# Tuning an antibody against a bacterial XRE family regulator

The starting design is an antibody Fv that sits across helices and loops of its target, a bacterial XRE family transcriptional regulator. All structures and changes in binding described here come from computation, not experiment.

Target sequence: MIKNKLSEIMGKRRMNMAEVAREANLTHVTVFRIYHEKTKTIELETLNKLCNALNCRVQDIFEHIPDKD

Starting design: VH: QVQLQESGPGLVKPSETLSLTCTVSGGSISSYTWSWIRQPPGKGLEWIGYIDDFGRTNYNPSLKSRVTISVDTSKKQFSLKLSSVTAADTAVYYCARFVVNEDLIGLDIWGQGTMVTVSS VL: QSALTQPASVSGSPGQSITISCTGTSSDIGAIGIFSWYQQHPGKAPKFMIYDDSKRASGVSNRFSGSKSGNTASLTISGLQAEDEADYYCSSPISDTTVAFGGGTKLTVL

Folding the sequences together gives this model.
Amino acid sequence: MIKNKLSEIMGKRRMNMAEVAREANLTHVTVFRIYHEKTKTIELETLNKLCNALNCRVQDIFEHIPDKD
Amino acid sequence: QVQLQESGPGLVKPSETLSLTCTVSGGSISSYTWSWIRQPPGKGLEWIGYIDDFGRTNYNPSLKSRVTISVDTSKKQFSLKLSSVTAADTAVYYCARFVVNEDLIGLDIWGQGTMVTVSS
Amino acid sequence: QSALTQPASVSGSPGQSITISCTGTSSDIGAIGIFSWYQQHPGKAPKFMIYDDSKRASGVSNRFSGSKSGNTASLTISGLQAEDEADYYCSSPISDTTVAFGGGTKLTVL
Repeated sequence: MIKNKLSEIMGKRRMNMAEVAREANLTHVTVFRIYHEKTKTIELETLNKLCNALNCRVQDIFEHIPDKD
Repeated sequence: QVQLQESGPGLVKPSETLSLTCTVSGGSISSYTWSWIRQPPGKGLEWIGYIDDFGRTNYNPSLKSRVTISVDTSKKQFSLKLSSVTAADTAVYYCARFVVNEDLIGLDIWGQGTMVTVSS
Repeated sequence: QSALTQPASVSGSPGQSITISCTGTSSDIGAIGIFSWYQQHPGKAPKFMIYDDSKRASGVSNRFSGSKSGNTASLTISGLQAEDEADYYCSSPISDTTVAFGGGTKLTVL
């Protein structure tokens, strides 16, 4: 499974959605949908923009948790 | 008490550009996005697009080639230009505040609307 | 073809409960949709009623409730009153670039 940690890294950076949208040059709706887990896909460039804006790595936003026990 | 008011010509000739302004009073423009919505007579609501307080836009794909939305933060105004109009663009045009944050997404405050007729 | 489908009309008697449905034409709207509802009286601007599928906007009567199940959002009005006679629109973002409205439902109070 992929765990969405966007809210956690935003909290660590003390950034709200409007600030993230501005810094990442993303629409407010795009950030909203990722934050609320209302998207099935994410473009690699969107992911790049989020990492640059939050000064973080991909795994700080999306963590892979293996499906096995 | 935030209020929105549309202004602009009520009559536009075919092939010309429809131009409207929305004035925001009683509140801040920052941290919100601002939408235009239209409603042809007797028909439903159609979202046109939105703009943030930094001028970044997002448009309805069906209208994108003809639409420009802009913002003047010093005047607390945002505007709509719709080019190459036809009779199909006759509608009531609304401006609205589009809230998108950690808690909600929605058009929480609307202007009263202004009728624009496209006619020779 | 709208991405969100509503019945054209519904009716009810004073004091009854009615439900207005809003169904996504795409099968994934149940996972990605976040619904709001708007009330519009004739000649007036829409009024923000429900957001986040089920939360009431400030000043909205608790007679109005929203829910979502699968691909369908619902607005329920209990204790129906004459002033509830209006058009009702659902809305949701349906992609990163598109916000959709349903076609609208005319509520008649008989």

Antibody residues are marked HC (heavy chain) or LC (light chain) and numbered sequentially along each chain; unmarked residues belong to the target. The HC loops gather around His28, Val29 and Phe32 and reach out to Met17, while the LC meets Arg33 and Lys38.

## HC D52Y and LC D96Y

What happens when HC D52Y and LC D96Y turn two aspartates into tyrosines? Predicted affinity decreases. HC Tyr52 still lies against His28 and adds a hydrogen bond to its backbone. LC Tyr96 gives up the Thr30 contact and the Arg33 salt bridge, bonding to Thr27 through its own backbone instead. Either mutation could be responsible, and neither is kept.

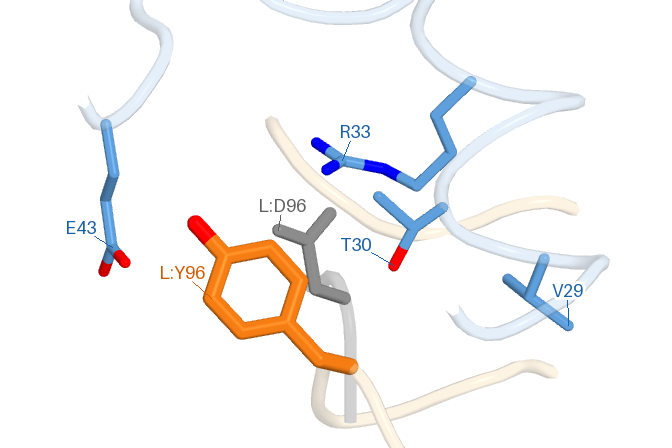
LC D96Y near Val29, Thr30 and Arg33, with the old side chain gray, the new one orange and target residues blue. Here and below, any dashes link polar atoms that lie close in one sampled model; a bond that most other predictions lack is treated as absent in the text.

## HC I105Q

How does the design take the polar side chain of HC I105Q? It becomes far less likely to bind, by the model. HC Ile105 rests against Phe32, whereas the glutamine variant cannot be placed reliably on the target. The phenyl ring probably needs a nonpolar neighbor, since burying an unpaired amide is costly.

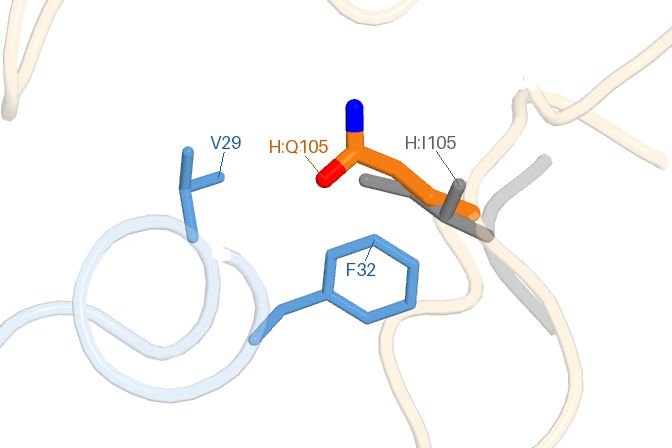
HC I105Q beside Val29 and Phe32.

## HC T33I

What does HC T33I do? It makes a better predicted binder and becomes the best design so far. Both side chains touch His28, but isoleucine replaces the hydroxyl with more hydrocarbon, which may cover the ring better. Elsewhere, HC Phe54 gains contact with Ala18 and LC Asp96 hydrogen-bonds to Thr30, while LC Ile34 leaves Lys38.

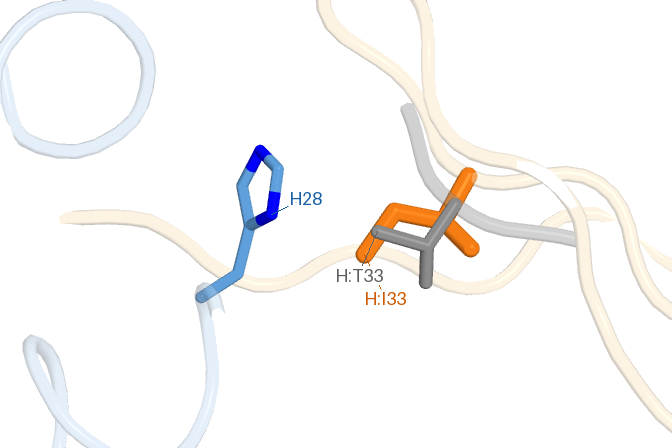
HC T33I beside His28.

## HC F54Y and LC I94V

Do two conservative mutations, HC F54Y and LC I94V, matter? Their predicted effect is negative. HC Tyr54 adds a hydrogen bond to Arg22 but loses the phenylalanine's contact with Ala18. LC Ile94 only grazes Arg33, and valine finds no lasting partner. The salt bridge from LC Asp52 to Lys38 also disappears, so the losses may outweigh the new bond.

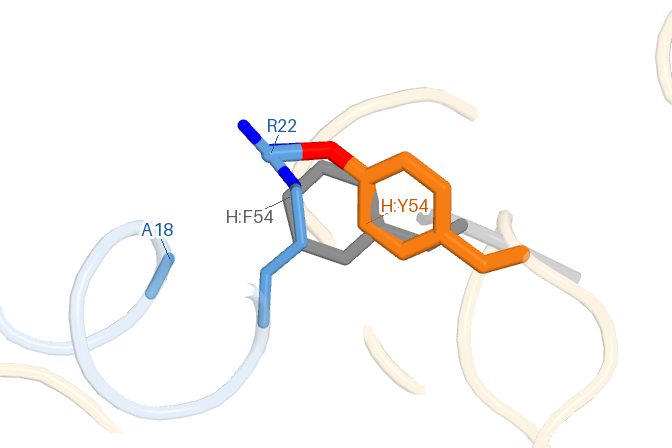
HC F54Y with Ala18 and Arg22.

## HC D52L

How does HC D52L fare next to His28? The variant underperforms badly in silico. HC Asp52 sits against that histidine, and with leucine no convincing complex emerges. The two side chains are similar in shape, which suggests that polarity or charge matters here.

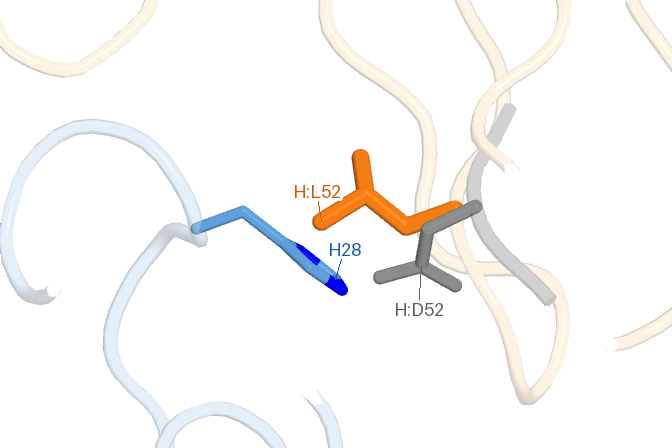
HC D52L near His28, with the variant laid onto the earlier design's pose.

## HC E102K and LC D52H

What if HC E102K and LC D52H replace two acidic residues? Predicted affinity decreases sharply. HC Lys102 retains the Tyr35 and His36 contacts, but neither touches Met17 nor bonds to its backbone as glutamate does. LC His52 trades the Lys38 salt bridge for contact with His36. Lysine cannot accept a hydrogen bond and histidine offers no negative charge, so both may contribute.

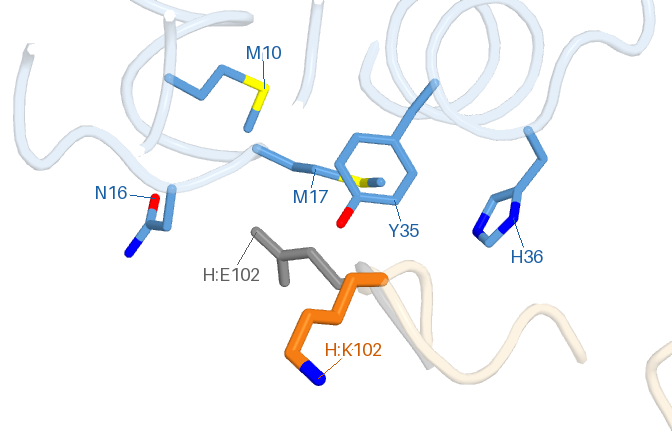
HC E102K among Asn16, Met17, Tyr35 and His36.

## HC V100L

What comes of the extra carbon in HC V100L? The result is a much poorer predicted binder. Leucine keeps valine's contacts with His28 and Phe32 and also reaches Val29, but other residues lose links to Ala18 and Arg33, along with the Lys38 salt bridge. A larger central side chain may push the surrounding loops out of position.

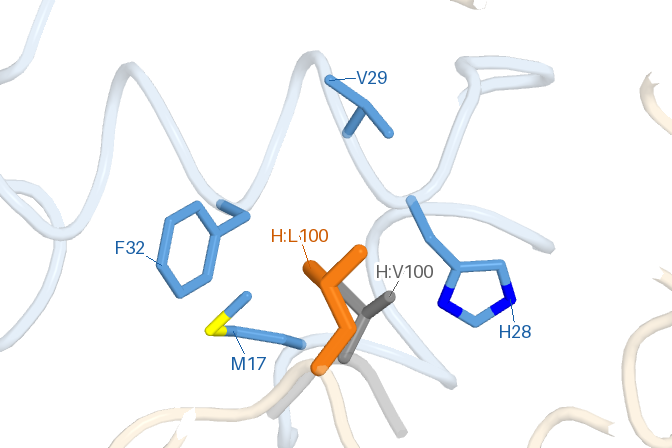
HC V100L among His28, Val29 and Phe32.

## HC I33H

How does HC I33H, which offers the target a ring, compare? By the model, binding is far less likely. HC Ile33 leans on His28, while the histidine variant has no dependable bound arrangement. Its ring may be too broad or too polar for this spot.

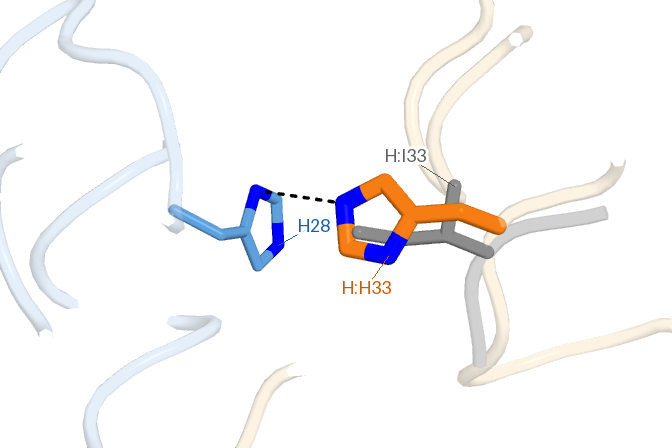
HC I33H beside His28.

## LC A31Y and LC P93G

What follows when LC A31Y adds bulk and LC P93G removes it? The predicted effect is strongly negative. Beforehand, LC Ala31 brushes Lys38 and LC Pro93 rests on Val29; afterward, the antibody's placement is uncertain. Glycine could loosen its loop, or tyrosine could crowd the target, but the pair does not separate these explanations.

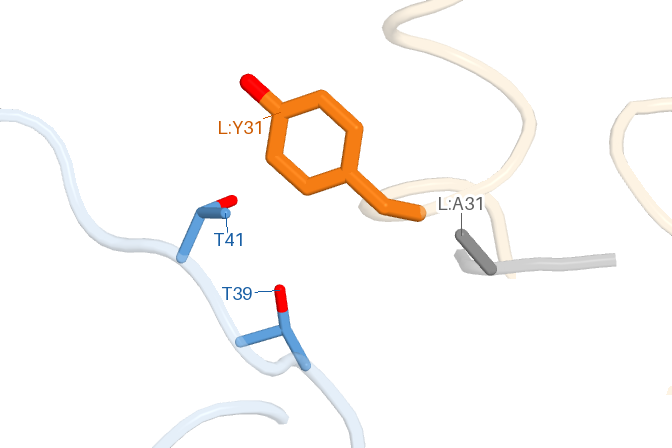
LC A31Y near Thr39 and Thr41.

## HC E102Y

How does an aromatic residue serve in HC E102Y? The variant underperforms in silico. Tyrosine preserves glutamate's contacts with Met17, Tyr35 and His36, including the hydrogen bonds, and also touches Asn16. The contacts do not explain the decline.

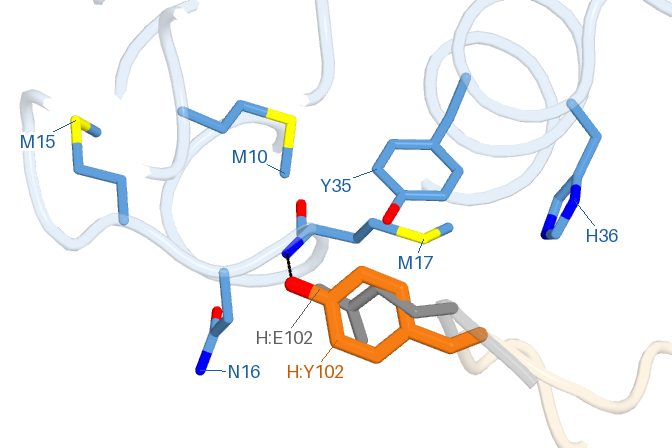
HC E102Y among Asn16, Met17, Tyr35 and His36.

## HC I33N

What about the small amide of HC I33N? It gives a poorer predicted binder. Asparagine hardly reaches His28, which isoleucine lies against, and HC Phe54 loses Ala18. With threonine and histidine also trailing isoleucine, this position appears to prefer a branched, nonpolar side chain.

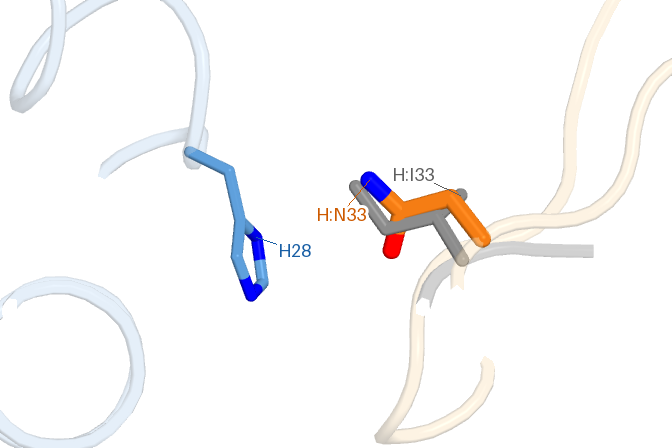
HC I33N beside His28.

## HC R56E and HC L104A

Where do a charge reversal, HC R56E, and a trim, HC L104A, lead? Predicted affinity decreases. HC Arg56 hydrogen-bonds to Asn25 and the backbones of Ala21 and Leu26, whereas glutamate, unable to donate such bonds, makes no stable contact. HC position 104 only skims Phe32 either way. Losing arginine seems the likelier cause, though it is not tested alone.

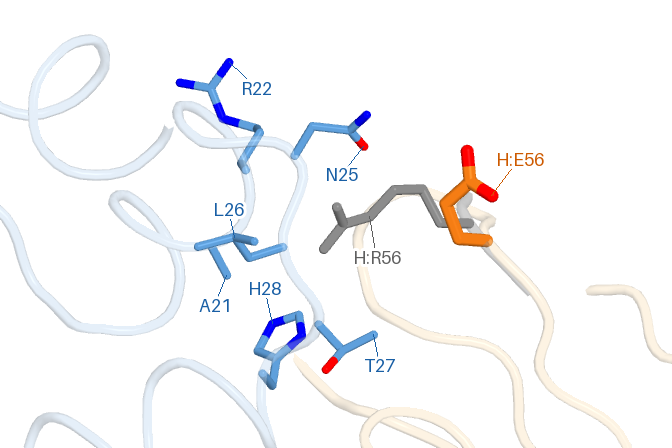
HC R56E near Ala21, Asn25 and Leu26.

## HC L104M and LC A31L

What do the nonpolar swaps HC L104M and LC A31L bring? The variant outperforms the best design so far in silico, and both mutations carry forward. HC Met104, like leucine, has little contact with Phe32. LC Leu31 settles against Arg33, where alanine merely brushed Lys38.

Nearby, LC Gly30 and LC Ile32 form backbone-to-backbone hydrogen bonds with Lys40 and Lys38, respectively. HC Asp53 bonds to His28, although LC Asp96 loses its Arg33 salt bridge. A better seated LC loop is a plausible explanation, but the credit belongs to the pair.

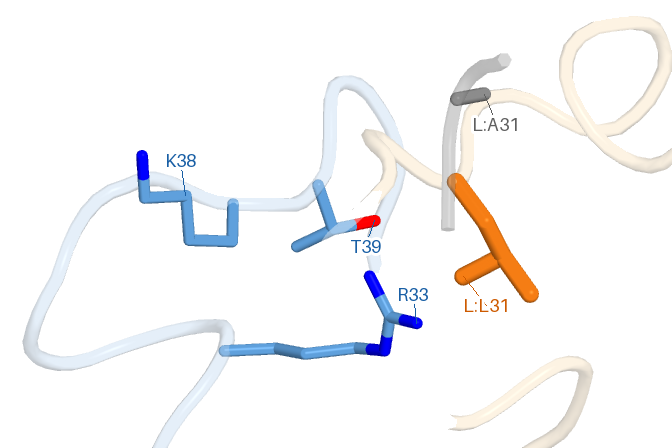
LC A31L with Arg33, Lys38 and Thr39.

## HC Y50E and HC R56K

How do HC Y50E and HC R56K act together? They yield a far poorer predicted binder. HC Tyr50 lightly touches Val29 and HC Arg56 bonds to Asn25 and the Leu26 backbone, but the variant has no trustworthy pose. A charge beside nonpolar Val29 may be costly, and lysine may not reproduce arginine's bonding geometry.

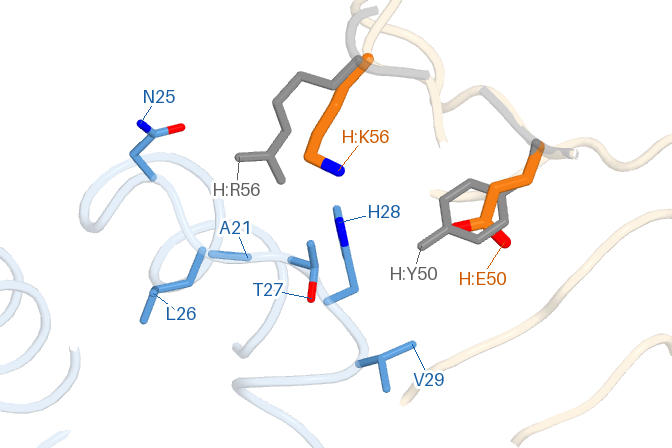
HC R56K and HC Y50E near Asn25, Leu26 and Val29, with the variant laid onto the earlier design's pose.

## HC Y50W and LC D96S

What results from HC Y50W paired with LC D96S? The model finds binding less likely. Tryptophan loses tyrosine's faint Val29 contact. LC Ser96 keeps its backbone bond to Thr27 but lacks aspartate's bond to Thr30. HC Phe54 also separates from Ala18 and His28, and HC Phe98 from Val29, suggesting that the pair loosens the central packing.

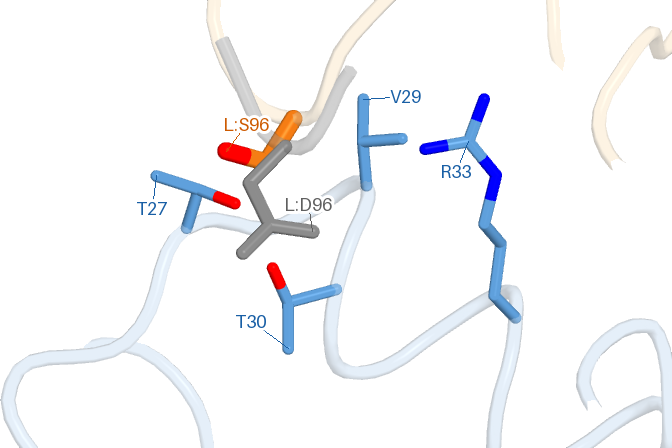
LC D96S near Thr27, Thr30 and Arg33.

## HC D52L and HC V100P

What happens when HC D52L comes with HC V100P? Predicted affinity decreases steeply. Both original residues touch His28, and HC Val100 also meets Phe32, but the variant cannot be positioned with confidence. HC D52L alone does the same in an earlier design, so proline's own effect remains unknown.

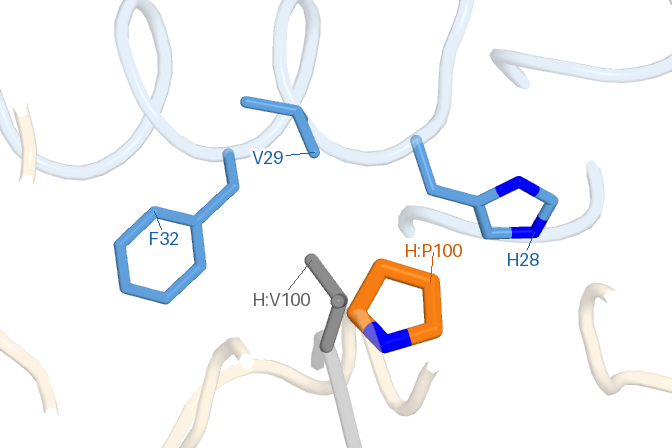
HC V100P among His28, Val29 and Phe32.

## The final design and what the target wants

The overall best design carries HC T33I, HC L104M and LC A31L. It is a far better predicted binder than the starting design, with a confidently modelled interface.

Final design: VH: QVQLQESGPGLVKPSETLSLTCTVSGGSISSYIWSWIRQPPGKGLEWIGYIDDFGRTNYNPSLKSRVTISVDTSKKQFSLKLSSVTAADTAVYYCARFVVNEDMIGLDIWGQGTMVTVSS VL: QSALTQPASVSGSPGQSITISCTGTSSDIGLIGIFSWYQQHPGKAPKFMIYDDSKRASGVSNRFSGSKSGNTASLTISGLQAEDEADYYCSSPISDTTVAFGGGTKLTVL

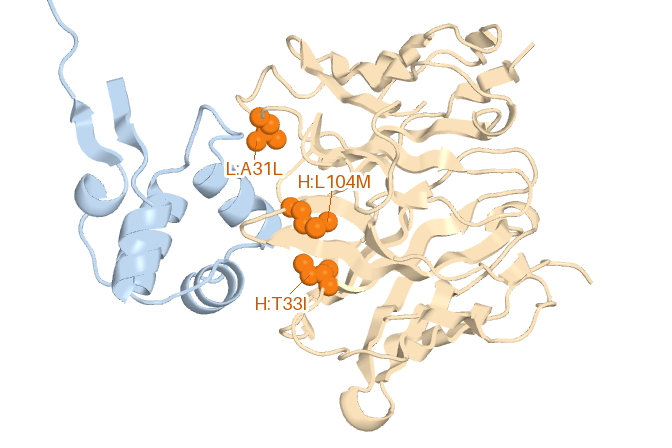
The whole final complex, with the target pale blue, the antibody pale orange and side chains that differ from the start as orange spheres.

The predictions favor a closely fitted nonpolar center over His28, Val29 and Phe32, supplied by HC Ile33, HC Phe98, HC Val100, HC Ile105 and LC Pro93. They also favor keeping polar HC Asp52 and HC Asp53 beside His28, with HC Phe54 spanning Ala18, Arg22 and His28.

Around that center, the preferred design uses a hydrogen-bond donor, HC Arg56, toward Asn25 and Leu26, and acceptors, HC Glu102 and LC Asp96, toward the Met17 backbone and Thr30. Nonpolar LC Leu31 lies against Arg33 while its loop pairs with the backbone at Lys38 and Lys40. Much of the evidence for these outer positions comes from paired mutations, so it is less certain.

The predictions argue against polar replacements at HC positions 33 and 105, leucine at HC positions 52 and 100, and giving up HC Glu102. An added contact is not enough by itself, as several variants gain one and still lose predicted affinity.